# A nanobody against a Mycolicibacterium DUF4242 protein

The surface covered by this nanobody had three parts: the face of a helix, an exposed strand ending in a short helical turn, and a loop near the chain's end. It belonged to a DUF4242 domain-containing protein from Mycolicibacterium. All the structures and binding effects we will discuss came from computer prediction, and none was measured.

The target sequence: MSNTALGDSCYLVEWYRREVTARPLDETVAKLDSAIEAMRAEGSAVRLLVALTARSDQVLYSVFAASSPDAVRQACERAGLPVERLTAGIEISHDMRAVSQ

The starting nanobody: QVQLVESGGGLAQAGGSLRLSCAASGRSISTYAMAWFRQPPGKEREFVAAGSRSGIFTYYADSVKGRFTISRDNAKNTVYLQMNSLKPEDTAVYYCAASRAFVIDGFGEPAYWGQGTQVTVSS

In silico complex, binder last:
Amino acid sequence: MSNTALGDSCYLVEWYRREVTARPLDETVAKLDSAIEAMRAEGSAVRLLVALTARSDQVLYSVFAASSPDAVRQACERAGLPVERLTAGIEISHDMRAVSQ
Amino acid sequence: QVQLVESGGGLAQAGGSLRLSCAASGRSISTYAMAWFRQPPGKEREFVAAGSRSGIFTYYADSVKGRFTISRDNAKNTVYLQMNSLKPEDTAVYYCAASRAFVIDGFGEPAYWGQGTQVTVSS
């Protein structure tokens, strides 16, 4: 909590392909977690803040905190989930919950 | 495998408060989104609240916004639901659920479910 505002930007990644959206979501996101852990062990700072989907959209969304968009792309590539769309500079709203800094 | 055990349910008066706990074992919840669902008597299970693995993203059903708060303590491997300003319509069995990702616009299939804890709110 204490370092959420420093150094890192947030990135939204979206996957639309049926190969990604039709698989069990728990298994798919576990691959992202494994890639991030491996990258952390190598000194790269990438964090997965949320992974979610909406039934009506058939889209997997993920929000990352990272120092660069290349770090996010690398995490996704290593997870076997090449980025389909990446949006940089997204802002996270805290209106829906309390966050203590 | 993750096992989830809810506690803290019971009888409350309208306008009162209860805090539910969900103790997880088997794996750390640090890479899991956690959610609460409830099943009112004679009704289908409905979404109540969810929090992302980071705790930064939270989502609430309209019927509980401003009254209920989801929180987590990764060190204790536990998720909480603080329920304030209770109403008789909050009477239900409350379930804790876990998934690395959630379906937020309907009922998804969380990877893991608890056994439920009864909450009864009298008028």
């Amino acid at each position: 909590m204490s370092n959420t505002a420093l150094g890192d930007s947030c990135y939204l990644v979206e996957w639309y392909r049926r190969e990604v959206t039709a698989r069990p979501l728990d298994e798919t996101v576990a691959k992202l977690d494994s890639a991030i852990e491996a990258m952390r062990a190598e000194g790269s700072a990438v964090r997965l803040l949320v992974a979610l989907t909406a039934r009506s959209d058939q889209v997997l969304y993920s929000v990352f905190a990272a120092s660069s968009p290349d770090a996010v792309r690398q995490a996704c590539e290593r997870a076997g989930l090449p980025v389909e769309r990446l949006t940089a500079g997204i802002e996270i709203s805290h209106d829906m919950r309390a966050v203590s800094q | 495998q993750v096992q989830l055990v809810e506690s803290g349910g019971g009888l409350a008066q309208a306008g009162g408060s209860l805090r539910l706990s969900c103790a997880a074992s088997g794996r750390s919840i640090s890479t899991y989104a956690m959610a609460w669902f409830r099943q009112p008597p004679g009704k289908e299970r409905e979404f109540v609240a969810a929090g992302s693995r980071s705790g930064i993203f939270t989502y609430y059903a309209d019927s509980v916004k401003g009254r209920f708060t989801i929180s987590r303590d990764n060190a204790k491997n536990t998720v909480y639901l603080q329920m304030n300003s209770l109403k008789p319509e909050d009477t239900a069995v409350y379930y804790c659920a876990a998934s690395r990702a959630f379906v937020i616009d309907g009922f998804g299939e969380p990877a893991y479910w608890g056994q439920g804890t009864q909450v009864t709110v009298s008028s």

Residues are numbered sequentially along each chain, with no antibody scheme. Every substitution was in the binder, and each step was compared with the best design so far, the reference.

## The helix and the strand

Step one changed phenylalanine 57 to arginine, arginine 100 to tyrosine and glycine 108 to leucine. Predicted affinity declined sharply, and the binder could not be placed reliably. Phe57 had rested on the target's Val50 and Ile92, while Arg100 had lain along its helix, forming a salt bridge with Asp33. Gly108 had no consistent partner. Putting charge on a greasy patch and removing it from an acidic one could both have hurt.

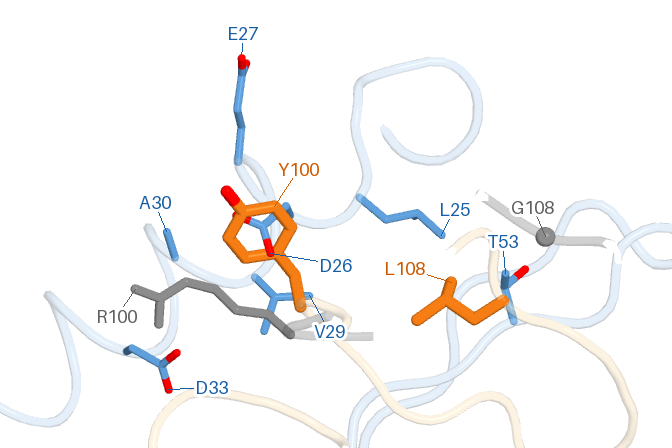
Arginine 100 to tyrosine and glycine 108 to leucine, laid onto the earlier pose near the target's Asp26 and Asp33, with old side chains gray, new ones orange and target residues blue. In every panel, a dashed line is a polar contact in that particular model; the text counts only contacts that most of the models share.

Step two changed phenylalanine 57 to tryptophan and aspartate 105 to glutamate. The binding outlook was likely positive, and this became the reference. The larger ring kept the target's Val50 and Ile92, reached Leu49 and Met96, and hydrogen-bonded to the Ser93 backbone. Glu105 gave up the aspartate's hydrogen bonds to the target's Arg55 and Ser56, so tryptophan seemed the likelier source of the gain.

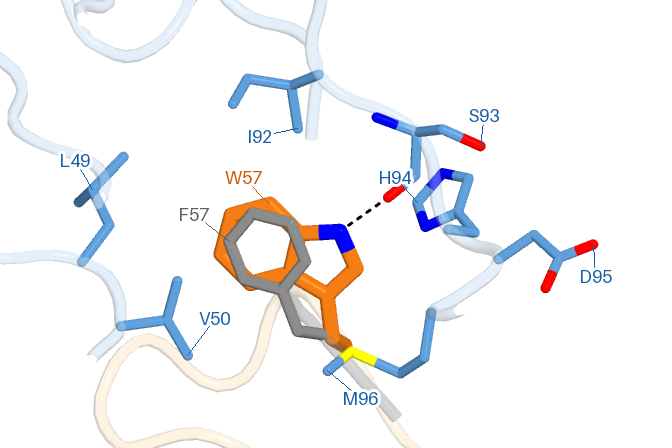
Phenylalanine 57 to tryptophan, beside the target's Leu49, Val50, Ile92, Ser93 and Met96.

Step three changed phenylalanine 102 to tyrosine and glutamate 105 to aspartate. In silico, affinity fell below the reference. Tyr102 kept the backbone hydrogen bonds to the target's Ala51 and Thr53 but lost touch with Val50, while Asp105 regained a bond to the Arg55 backbone. The added hydroxyl may have suited that nonpolar spot poorly.

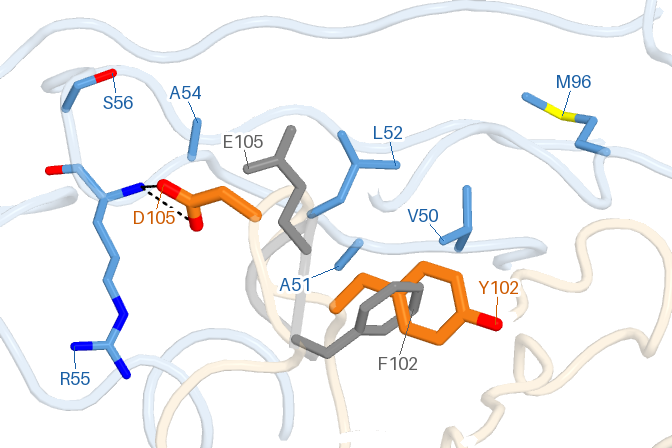
Phenylalanine 102 to tyrosine and glutamate 105 to aspartate, near the target's Val50, Leu52 and Arg55.

## CDR2 and its neighbours

Step four changed serine 52 to proline, arginine 53 to asparagine and serine 99 to lysine. Modelled affinity dropped steeply, with no dependable pose. Ser52 had touched the target's Val50, Ser99 had grazed Asp26, and Arg53 had paired with Asp33 while lying against Leu48 and Leu49. Asparagine could not supply that charge, and proline may have distorted the loop.

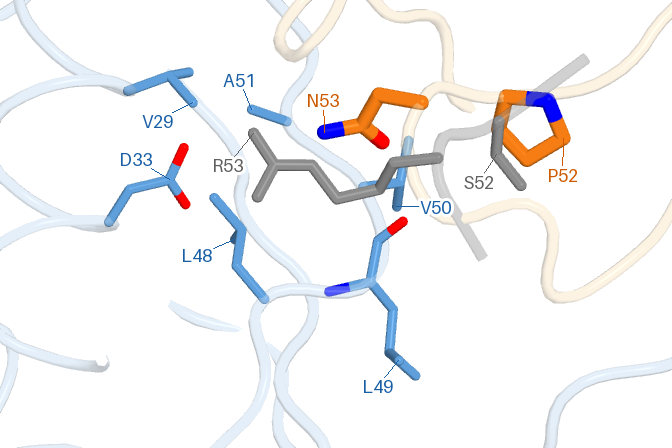
Arginine 53 to asparagine and serine 52 to proline, near the target's Asp33, Leu49 and Val50.

Step five changed threonine 31 to serine and isoleucine 56 to valine. The binding outlook was strongly negative, and the predicted pose became uncertain. Thr31 had leaned on the target's Asp33, and Ile56 on Ile92. Each lost only a methyl group, and these contacts did not explain so large an effect.

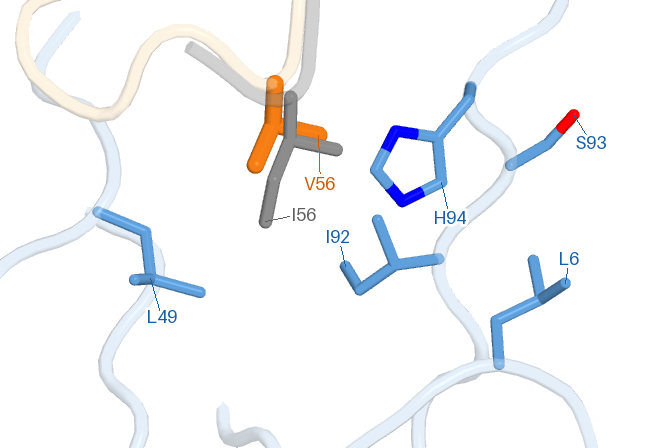
Isoleucine 56 to valine, beside the target's Ile92 and His94.

## The helical turn and the loop

Step six changed tyrosine 59 to tryptophan, valine 103 to aspartate and glutamate 105 to aspartate. In silico, affinity improved greatly, and all three substitutions entered the reference. Tyr59 had only brushed the target's Met96, whereas Trp59 spread across Leu52, Met96, Arg97 and Ala98. Asp103 kept the valine's contacts with the target's Thr53 and Arg55, adding a salt bridge and a hydrogen bond to Arg55. Asp105 bonded to Arg55 and Ser56 again, and the binder's Trp57 reached the target's Val63. Broader packing and better charge pairing probably both helped, though we could not separate them.

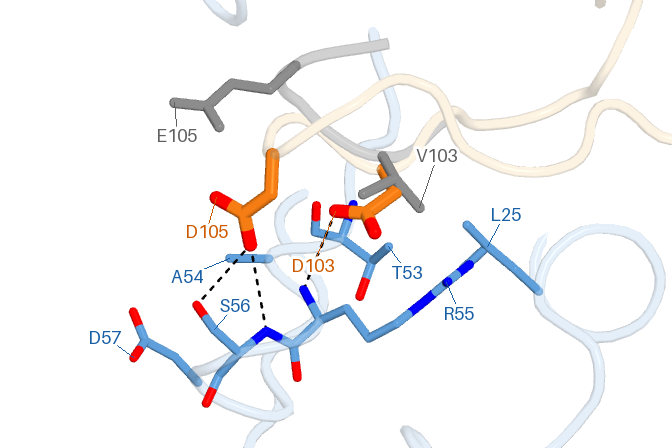
Glutamate 105 to aspartate and valine 103 to aspartate, around the target's Thr53, Arg55 and Ser56.

Step seven changed serine 99 to glycine, aspartate 105 to asparagine and tyrosine 112 to valine. Predicted affinity declined heavily, and no reliable complex emerged. In the reference, Ser99 hydrogen-bonded to the target's Asp26, which Tyr112 skimmed. Glycine removed that hydroxyl, and asparagine removed the charge beside the target's Arg55 and Ser56, so both ends of CDR3's contact may have loosened.

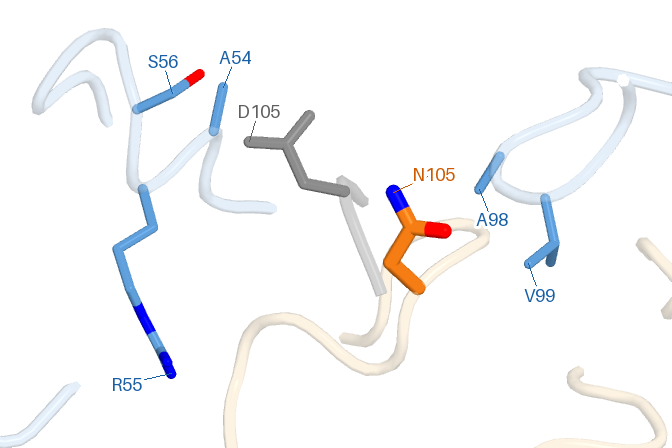
Aspartate 105 to asparagine, laid onto the earlier pose near the target's Arg55 and Ser56.

Step eight changed serine 54 to leucine, isoleucine 56 to tyrosine and tryptophan 57 to isoleucine. The predicted outlook for binding was much poorer. Leu54 lost the serine's hydrogen bond to the target's Leu49 backbone, and Tyr56 traded Ile92 and a bond to His94 for contact with Leu6. Ile57 retained only the target's Ile92 and Met96, suggesting that a smaller hydrophobic group could not cover the patch.

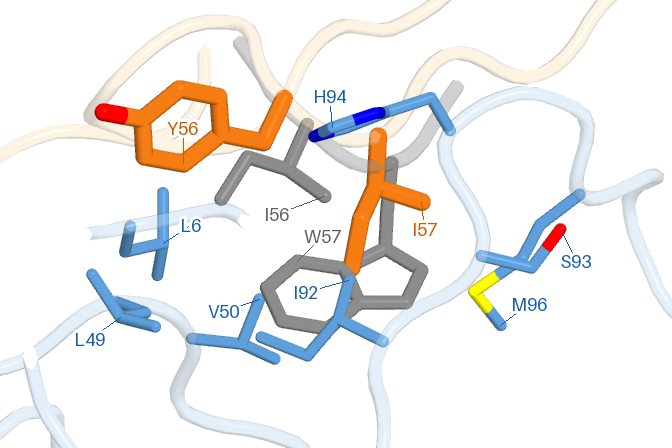
Tryptophan 57 to isoleucine and isoleucine 56 to tyrosine, among the target's Leu6, Val50, Ile92, His94 and Met96.

## CDR3 from Asp26 to Arg55

Step nine changed serine 99 to asparagine and aspartate 103 to glycine. In silico, affinity fell far below the reference. Asn99 lost the hydrogen bond to the target's Asp26, and Gly103 lost its hold on Arg55, barely meeting Thr53. Either missing polar link could have contributed.

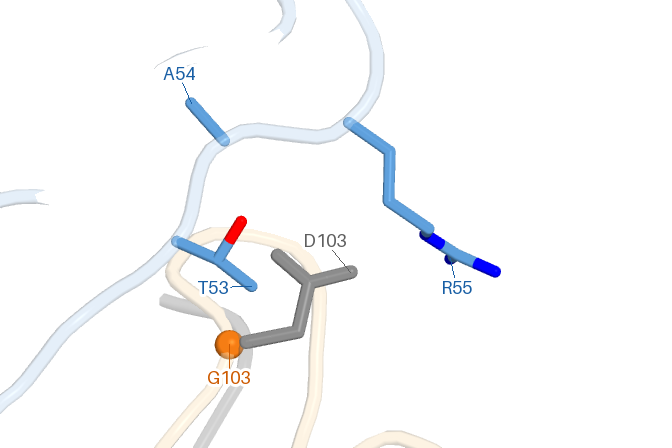
Aspartate 103 to glycine, beside the target's Thr53 and Arg55.

Step ten changed arginine 100 to glycine and isoleucine 104 to asparagine. Computed affinity declined severely, leaving no trustworthy pose. Arg100 had bridged the target's Asp26 and Asp33 while covering Val29 and Ala30, which glycine could not do. Ile104 had packed against the target's Leu52 and Ala54, probably poor company for a polar amide.

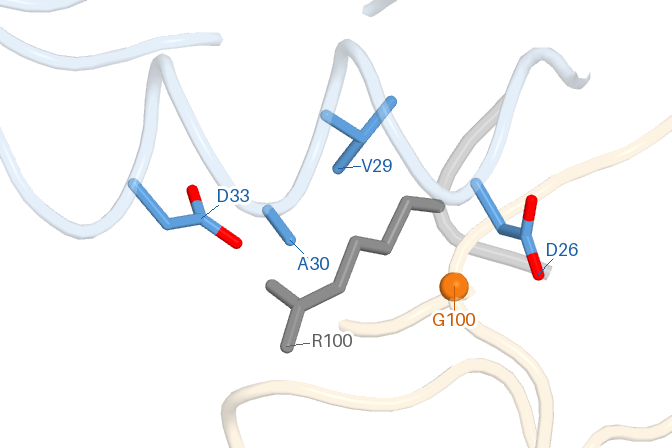
Arginine 100 to glycine, facing the target's Asp26, Val29, Ala30 and Asp33.

Step eleven changed arginine 100 to aspartate and aspartate 105 to tryptophan. The binding outlook was very likely a large loss, and the binder's position was again unresolved. In the reference pose, Asp100 would have faced the target's Asp26 and Asp33, inviting repulsion. Trp105 replaced the carboxylate that had bonded to the target's Arg55 and Ser56.

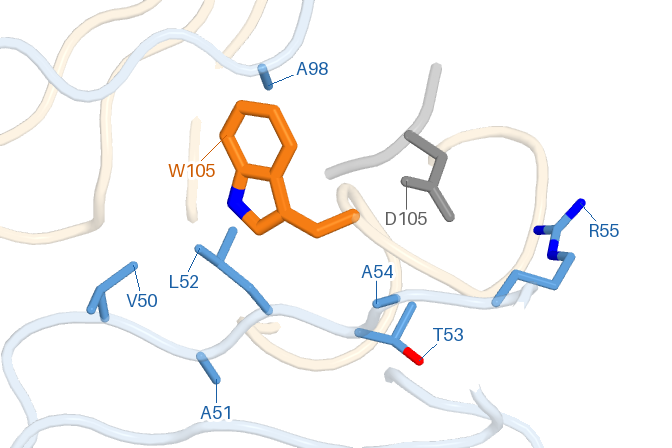
Aspartate 105 to tryptophan, laid onto the earlier pose near the target's Ala54, Arg55 and Ala98.

Step twelve changed threonine 58 to lysine, aspartate 103 to tyrosine and phenylalanine 107 to methionine. In silico, affinity was far weaker than the reference's. Tyr103 reached the target's Leu25 but forfeited the salt bridge to Arg55. Met107 left the target's Ala98, and Lys58 lost a faint contact with Met96. Extra packing apparently did not offset these losses.

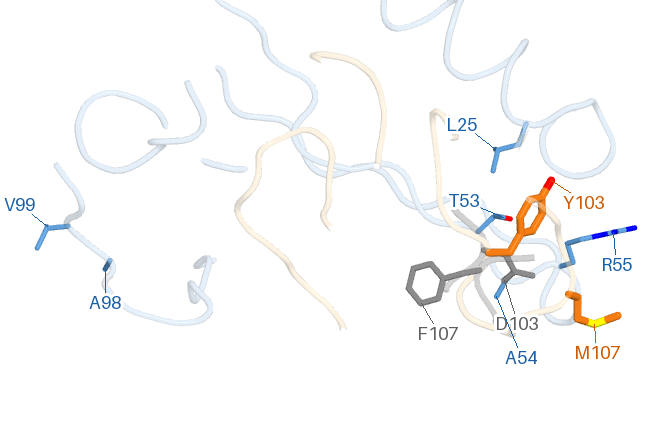
Aspartate 103 to tyrosine and phenylalanine 107 to methionine, near the target's Leu25, Arg55 and Ala98.

Step thirteen changed serine 52 to threonine, serine 99 to glycine and arginine 100 to phenylalanine. Predicted affinity plunged, and no convincing pose remained. Thr52 added bulk where serine had met the target's Val50. The other substitutions removed the side chains that had bonded to its Asp26 and Asp33, plausibly freeing the helix.

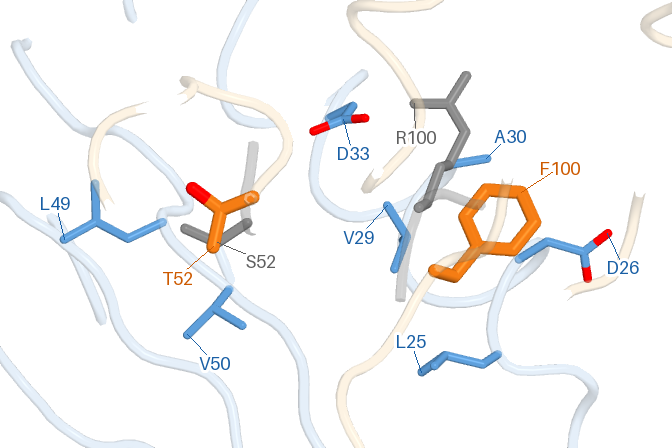
Arginine 100 to phenylalanine and serine 52 to threonine, near the target's Asp26, Asp33 and Val50.

## The margins of the strand

Step fourteen changed aspartate 105 to tyrosine and tyrosine 112 to lysine. The binding outlook was likely negative. Tyr105 exchanged the bonds to the target's Arg55 and Ser56 for one to Asp57 and packing on Ala54, while Lys112 lost a glancing contact with Asp26. The binder's Trp57 and Trp59 also shed contacts, so the cost may have been spread across the interface.

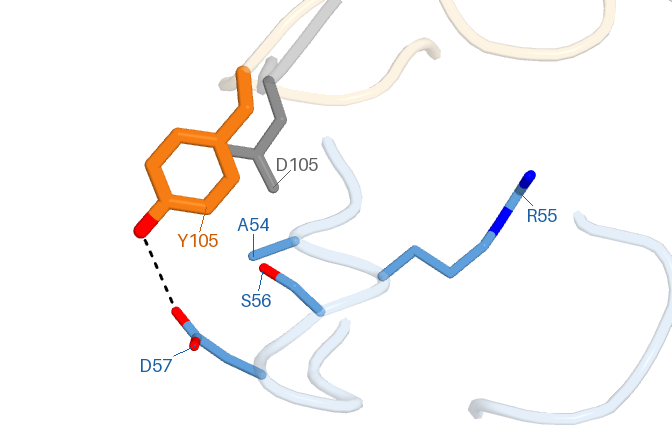
Aspartate 105 to tyrosine, beside the target's Ala54, Arg55, Ser56 and Asp57.

Step fifteen changed isoleucine 56 to proline, serine 99 to aspartate and isoleucine 104 to valine. In silico, affinity declined a long way. Val104 preserved the isoleucine's contacts, but Asp99 put negative charge beside the target's Asp26. Pro56, lacking a backbone NH, lost the hydrogen bond to the target's His94, along with the packing on Ile92. Those two substitutions looked the likelier causes.

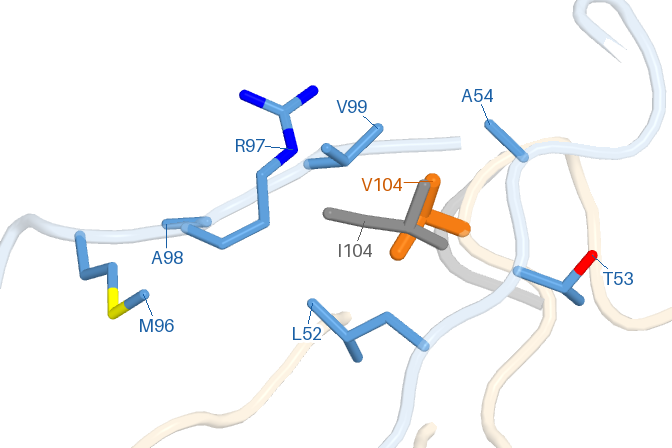
Isoleucine 104 to valine, beside the target's Leu52, Thr53 and Ala54.

Step sixteen changed serine 54 to glutamate, serine 99 to threonine and tyrosine 112 to asparagine. Modelled affinity declined markedly. Glu54 found a salt bridge with the target's Arg47 but left Leu49, and neighbouring CDR2 residues lost packing. Thr99 no longer bonded to the target's Asp26, and Asn112 lost contact with it. The new ion pair seemed too little compensation.

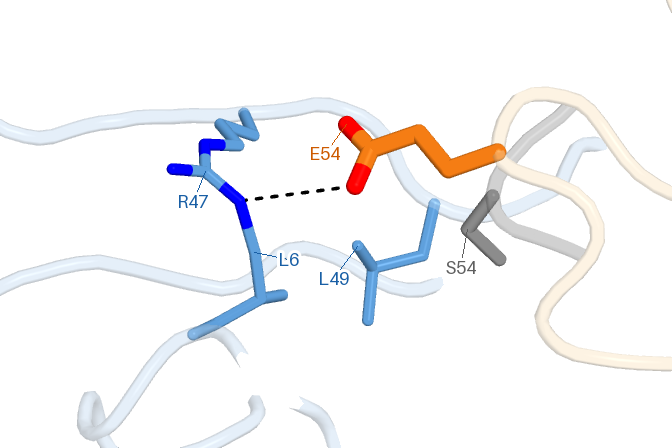
Serine 54 to glutamate, near the target's Arg47 and Leu49.

## The whole interface

The best design came from step six, with a confidently modelled interface and far better predicted binding than the start. Its net substitutions were phenylalanine 57 to tryptophan, tyrosine 59 to tryptophan and valine 103 to aspartate.

Its sequence: QVQLVESGGGLAQAGGSLRLSCAASGRSISTYAMAWFRQPPGKEREFVAAGSRSGIWTWYADSVKGRFTISRDNAKNTVYLQMNSLKPEDTAVYYCAASRAFDIDGFGEPAYWGQGTQVTVSS

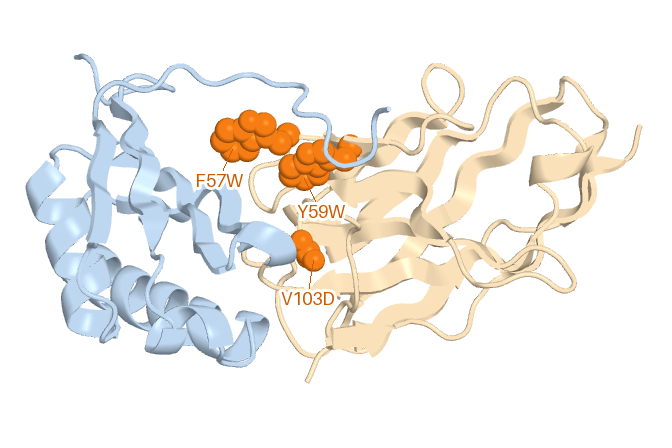
The final complex, with the target pale blue, the binder pale orange and side chains that differ from the start as orange spheres.

So what did this target want? Since substitutions always came in groups, each preference is an inference. The predictions favored large aromatics at binder positions 57 and 59, covering the hydrophobic patch between the target's strand and loop. They favored backbone pairing with that strand through Phe102 and Ile104, both with nonpolar side chains. Charges were best complemented: binder Arg53 and Arg100 at the acidic helix, and Asp103 at the target's Arg55. Aspartate fitted position 105, although glutamate had appeared in an improved design. Small serines at 54 and 99 supplied hydrogen bonds to the target's Leu49 and Asp26, and Ile56 met the loop.

The predictions argued against acids facing the target's Asp26, against shrinking Trp57, and against replacing the binder's Ser54, Ser99, Arg100 or Asp103, even when the replacement found a new contact.